# Substitutions in a minibinder against a Rieske domain

A histidine in a loop of the target, flanked in sequence by a tryptophan and an aspartate, is the most distinctive residue of the site examined here. The target is a Rieske domain-containing protein from Neopterygii, possibly represented by a single domain, and the binder is a helical miniprotein of 87 residues. All structures and outcomes come from computation, and no affinity has been measured.

Target sequence: HFAPERASWRLIGPVTGLSTQRCRLVYSSLGHSADVCLFYVKDEFFAMDARCAHSGGPLCEGDIEEADGVLQVFCPWHDYDFDLRTGRSGTSLQQKVHEVKLEDGSVYVKHASRLSLRPFPVDPKS

Starting binder sequence: MITVKEAIERLEELMESFQEEISKEDLSKEERRKVYEKNMEDYDEIVDELREVYEENGVDEESEKEFKKAMREHHREEQKLIKKYLQ

A model of the two together, with the target as the first chain:
Amino acid sequence: HFAPERASWRLIGPVTGLSTQRCRLVYSSLGHSADVCLFYVKDEFFAMDARCAHSGGPLCEGDIEEADGVLQVFCPWHDYDFDLRTGRSGTSLQQKVHEVKLEDGSVYVKHASRLSLRPFPVDPKS
Amino acid sequence: MITVKEAIERLEELMESFQEEISKEDLSKEERRKVYEKNMEDYDEIVDELREVYEENGVDEESEKEFKKAMREHHREEQKLIKKYLQ
Repeated sequence: HFAPERASWRLIGPVTGLSTQRCRLVYSSLGHSADVCLFYVKDEFFAMDARCAHSGGPLCEGDIEEADGVLQVFCPWHDYDFDLRTGRSGTSLQQKVHEVKLEDGSVYVKHASRLSLRPFPVDPKS
Repeated sequence: MITVKEAIERLEELMESFQEEISKEDLSKEERRKVYEKNMEDYDEIVDELREVYEENGVDEESEKEFKKAMREHHREEQKLIKKYLQ
């Protein structure tokens, strides 16, 4: 029997390529419910579940704003917001965030599934 | 079919009702939480109804901005009330 896969560092791509867009959808081998948004804002990367904790809205399409030093993304469906660093909200909602690290010019996200810029089995870029 | 103006009016009315209900002195913390959850459900219903209209008919840019502003204001006031009565 294989042990359940544990979260590990997943290579996403080079910093130079990934820092060209505010947000990218990163696909999970577990399916769309486990997809990740990789944000690049103010020279920093952030990662969180791509589907809003409330009703599954697409956070990669959301507005990003800063208030009092806190970066927030607003879900386009119901306008609920989440702190990019912690996933915390001013409501009872919590968005799952994922650790990001930069190593040797590459971006890694800590995740329990395989991650890809390309969807299974089709195009990841838009 | 709901209009942006009607949806905004319903959000304003909902906030007035939420403020009245959540501020009642005889509520337990659990009862206050249920009032908050009901407000979320009612808010979602209004927004979902308007979103269905947008998906079927489209929306002009000015109306979309106006409704987004109303949603943002609802959440701002909601957060203030949650902080005051549920924390």

That histidine, the target's His78, lies between the binder's second and third helices. The second helix also reaches the target's His54, Trp77 and Tyr80, while the third faces its acidic strand residues Asp63, Glu65 and Asp79. Each variant is compared with its parent, the best design up to that point.

## D44N

D44N, when placed in the parent, unfavorably shifts predicted binding. The binder's Asp44, on the second helix, hydrogen-bonds to the target's His54 and rests against its His78. Asparagine, similar in size but neutral, keeps the bond, adds another to the target's Tyr80, and packs on His54 instead of His78. Losing the His78 contact may outweigh the added bond. The substitution is dropped.

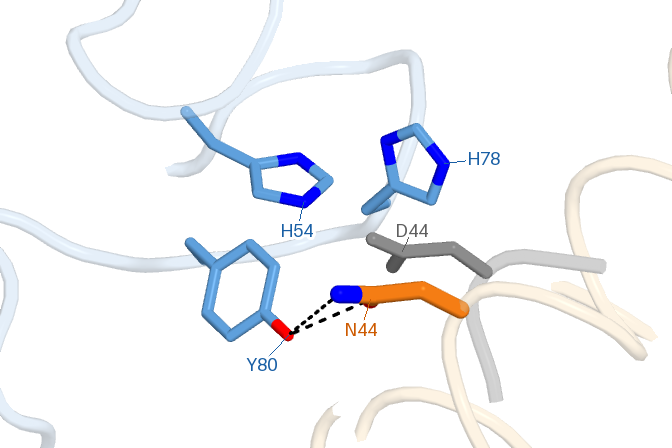
D44N beside the target's His54, His78 and Tyr80, with the old side chain gray, the new one orange and target residues blue. Each close-up shows one of several predicted models, with close polar atoms joined by dashes; the discussion ignores those that don't recur across predictions.

## D48S

The model suggests that D48S leaves affinity far lower than before. One helical turn further on, the binder's Asp48 hydrogen-bonds to the target's His78. With serine, no reliable complex is predicted. A short hydroxyl side chain probably cannot replace the reach and charge of the carboxylate, and Asp48 stays.

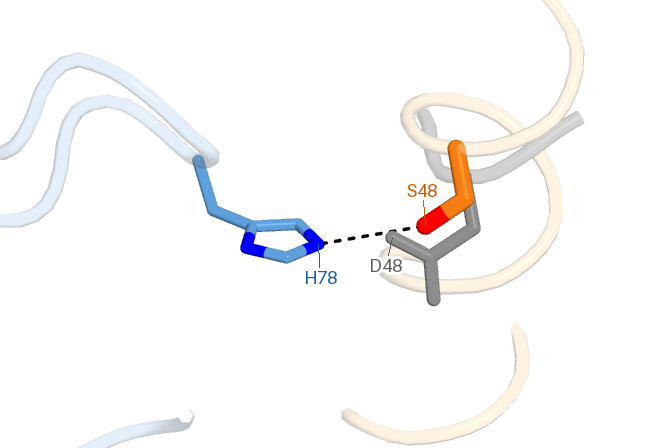
D48S beside the target's His78.

## K68F and R72E

The predicted outcome of K68F with R72E is a large loss of binding. On the binder's third helix, Lys68 forms a salt bridge with the target's Asp63, while Arg72 pairs with its Asp63, Glu65 and Asp79 and lies against its Phe74. The variant cannot be placed on the target with confidence. Removing both positive charges and setting a carboxylate against an acidic patch is a plausible cause, though the loss cannot be apportioned between the substitutions. Neither is kept.

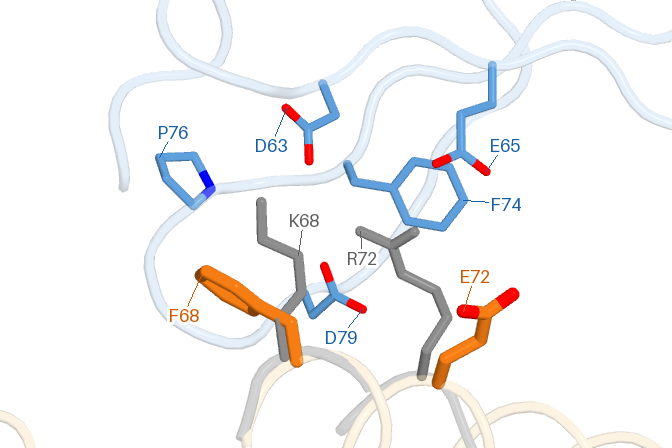
K68F and R72E, laid onto the parent's pose, with the target's Asp63, Glu65, Phe74, Pro76 and Asp79.

## Y43H and V47I

Y43H and V47I, placed together on the second helix, shift predicted binding unfavorably. The binder's Tyr43 hydrogen-bonds to the backbone of the target's His78 and packs on its Tyr80; the shorter histidine retains only the packing. Isoleucine at binder position 47 touches the target's His78, as valine does.

Elsewhere, the binder's His75 gains a hydrogen bond to the target's Asp81 but loses its contacts with Asp79 and the His78 backbone. The binder's Tyr36 also releases the backbone of the target's Ser92. A weaker hold on the His78 loop may explain the result, but either substitution could contribute. Both are dropped.

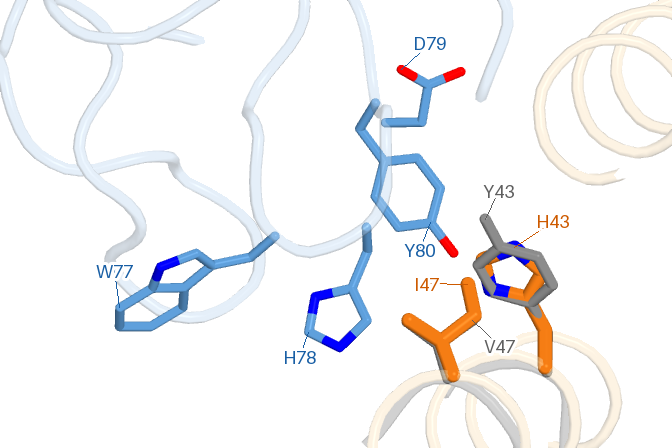
Y43H and V47I with the target's Trp77, His78, Asp79 and Tyr80.

## K24R and I82V

The model suggests that K24R with I82V leaves affinity higher than before. Binder position 24, in a loop, has no persistent target contact as lysine or arginine. Ile82, on the third helix, only grazes the target's Gly90 and Thr91, and the smaller valine makes no lasting contact. The binder's Tyr36 loses its hydrogen bonds to the target's Ser92, and its Tyr43 stops packing on the target's Tyr80. These changes do not explain the gain, and neither substitution can be credited alone. This variant becomes the parent.

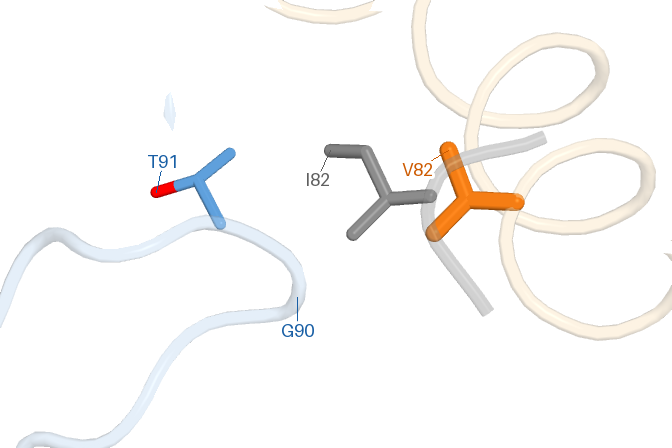
I82V with the target's Gly90 and Thr91.

## D44E

The predicted outcome of D44E is a large loss of binding. In the present parent, the binder's Asp44 hydrogen-bonds to the target's His54 and Tyr80 and packs on its His78. Glutamate preserves the charge but adds a methylene group, and the model finds no convincing bound arrangement. The space among these rings appears too confined for the longer side chain, so the parent is unchanged.

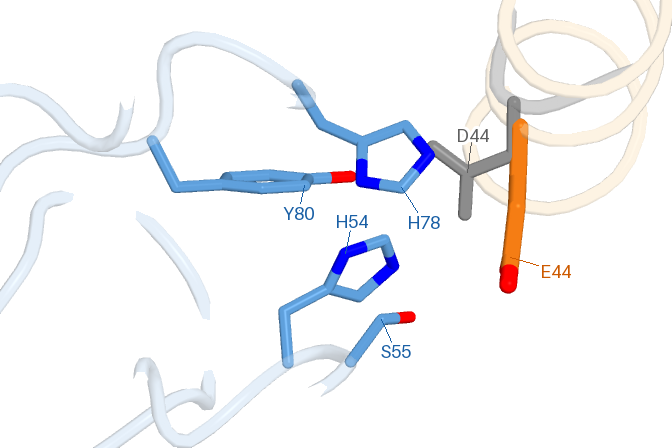
D44E among the target's His54, Ser55, His78 and Tyr80.

## E77K

E77K leaves predicted binding about where it was. The substitution reverses a charge on the binder's third helix, but neither side chain consistently touches the target. A positive charge here is presumably too distant to benefit from the acidic patch, and it is not adopted.

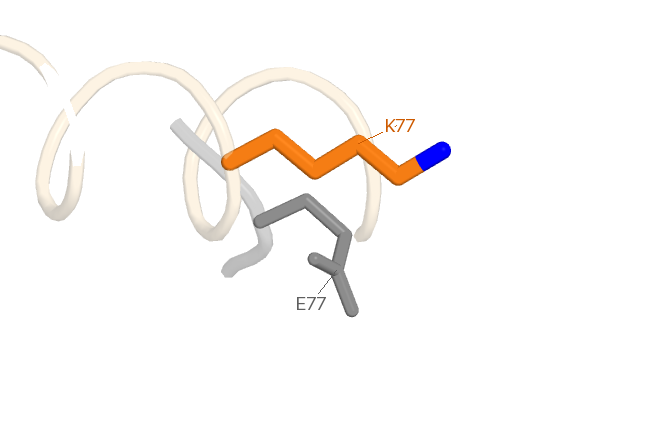
E77K, with no target residue close enough to be drawn.

## H75F

The model suggests that H75F leaves affinity much lower than before. The binder's His75, on the third helix, hydrogen-bonds to the backbone of the target's His78 and packs against its Asp79 and Tyr80. The phenylalanine variant yields no dependable pose. Its ring is larger and cannot make that bond, which suggests that aromatic packing alone is insufficient here. His75 is retained.

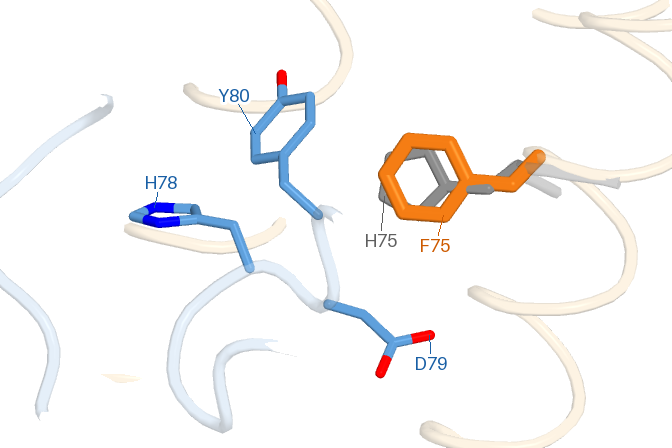
H75F with the target's His78, Asp79 and Tyr80.

## R76N

The predicted outcome of R76N is a loss of binding. Neither residue at this third-helix position holds a contact with the target, so direct interactions offer no explanation. Asparagine is less suited to a helix and removes a positive charge near the target's Glu65, and either effect might contribute. The parent keeps Arg76.

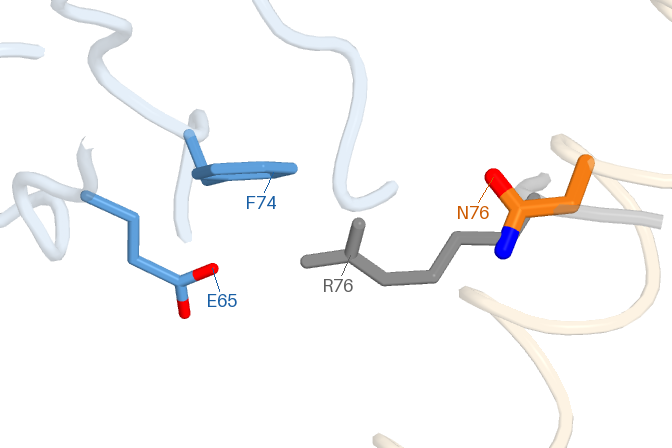
R76N near the target's Glu65 and Phe74.

## R72K

R72K, when placed in the parent, shifts predicted binding sharply for the worse. Like the binder's Arg72, lysine forms salt bridges with the target's Glu65 and Asp79 and packs on its Phe74. It loses the bridge to Asp63, however, together with the packing and backbone hydrogen bond to Asp79. Positive charge alone thus seems insufficient: arginine's broad, flat guanidinium group can span carboxylates that a compact amine cannot reach together. Arg72 stays.

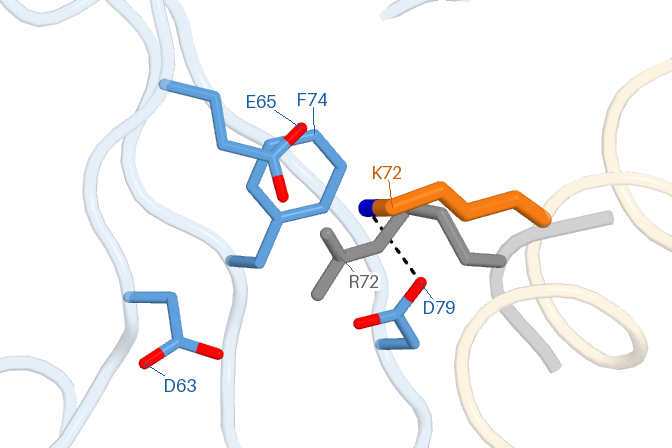
R72K with the target's Asp63, Glu65, Phe74 and Asp79.

## Y43E

The model suggests that Y43E leaves affinity far lower than before. The binder's Tyr43 hydrogen-bonds to the backbone of the target's His78, whereas the glutamate variant has no well-defined position on the target. Glutamate lacks the ring and hydroxyl and brings negative charge near the target's Asp79. Together with the earlier histidine variant, this suggests that tyrosine's reach to the backbone matters. The substitution is discarded.

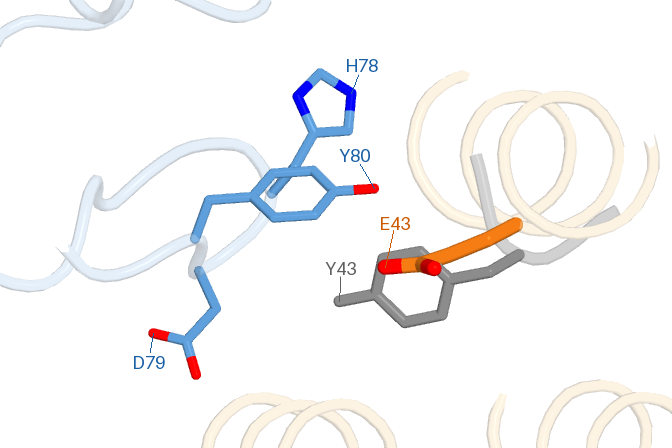
Y43E with the target's His78, Asp79 and Tyr80.

## V47I

The predicted outcome of V47I, now made alone, is a loss of binding. Valine and isoleucine both pack on the target's His78, so the contacts do not account for the difference, although the extra carbon may crowd a close fit. V47I could therefore have contributed to the earlier loss alongside Y43H. The binder keeps Val47.

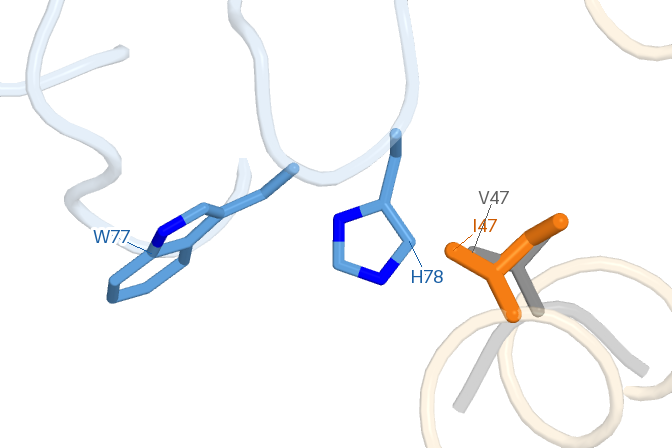
V47I beside the target's Trp77 and His78.

## Q79R

Q79R leaves predicted binding essentially where it was. The binder's Gln79, on the third helix, rests on the target's Gly90. Arginine keeps that contact and adds a salt bridge to the target's Asp81. An ion pair at the edge of an interface may barely repay the cost of shedding water and ordering a long side chain. The substitution is not carried forward.

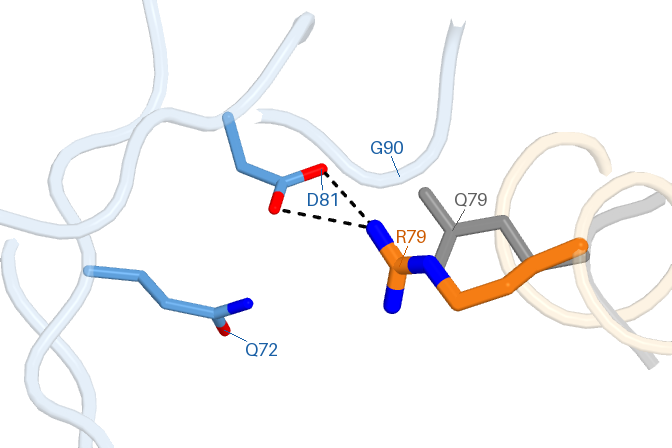
Q79R with the target's Gln72, Asp81 and Gly90.

## D44T

The model suggests that D44T leaves affinity higher than before. Threonine gives up aspartate's hydrogen bond to the target's Tyr80, but keeps the one to His54 and packs on both His54 and His78. Nearby, the binder's Met40 gains packing on the target's His54, its Tyr43 returns to the target's Tyr80, and its Tyr36 again bonds to the target's Ser92 backbone.

This position appears to favor a compact polar residue that fits against both histidines, with no need for charge. That reading also accommodates asparagine, which loses the His78 contact, and the longer glutamate. The variant becomes the parent.

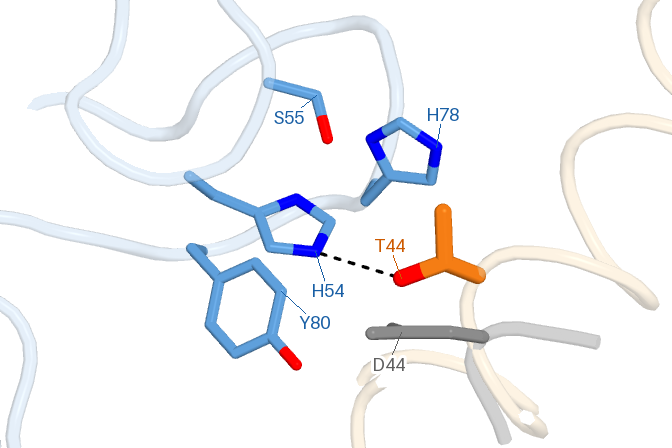
D44T among the target's His54, Ser55, His78 and Tyr80.

## H74Y

The predicted outcome of H74Y is a gain in binding. Neither ring at this third-helix position makes a sustained contact with the target, but the binder's Glu78, one turn away, now packs on the target's Thr91. The benefit may be indirect, through a small adjustment of the helix. H74Y is carried forward.

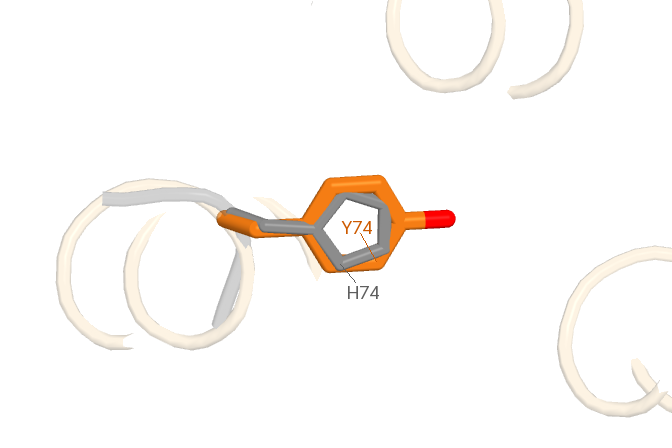
H74Y, with no target residue near enough to be shown.

## R51K

R51K leaves predicted binding about where it was. The binder's Arg51, on the second helix, lies against the target's Trp77, which lysine only brushes. Close packing on this tryptophan therefore seems to contribute little, and the parent keeps arginine.

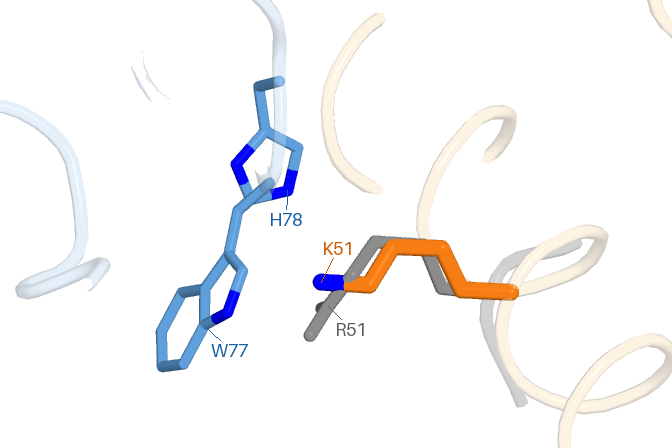
R51K with the target's Trp77 and His78.

## The resulting design

The best design combines K24R, I82V, D44T and H74Y. It is predicted to bind far better than the starting design, and its interface is modelled with confidence.

Final binder sequence: MITVKEAIERLEELMESFQEEISREDLSKEERRKVYEKNMEDYTEIVDELREVYEENGVDEESEKEFKKAMREYHREEQKLVKKYLQ

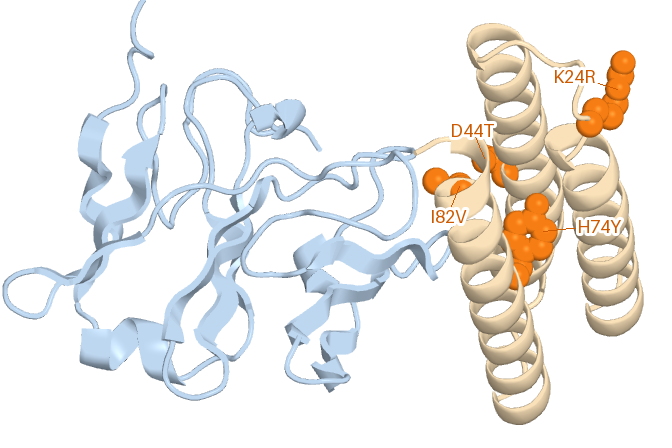
The whole final complex, with the target pale blue, the binder pale orange and the side chains that differ from the start as orange spheres.

## What the target wants from a binder

The predictions favor a close, partly polar fit around the target's His78. The binder's Asp48 bonds to this residue, Tyr43 and His75 bond to its backbone, and Val47 and Met71 pack against it. At binder position 44, threonine is the best residue tried, fitting against the target's His54 and His78. The binder's Met40, never substituted, covers the target's His54, Tyr80 and Leu93.

Opposite the target's acidic patch, the predictions favor arginine specifically at binder position 72. Lys68 pairs with the target's Asp63 alongside it, though its contribution is not isolated. Away from direct contact, Tyr74 and Arg76 are preferred in the binder, as is the pairing of Arg24 with Val82, for uncertain reasons. Binder positions 51, 77 and 79 tolerate the substitutions tried.

The predictions disfavor removing the hydrogen-bonding groups that hold the target's His78, lengthening the side chains at binder positions 44 and 47, and stripping positive charge from the face that meets the acidic patch. Near the center of this site, even a chemically conservative substitution can carry a large predicted cost.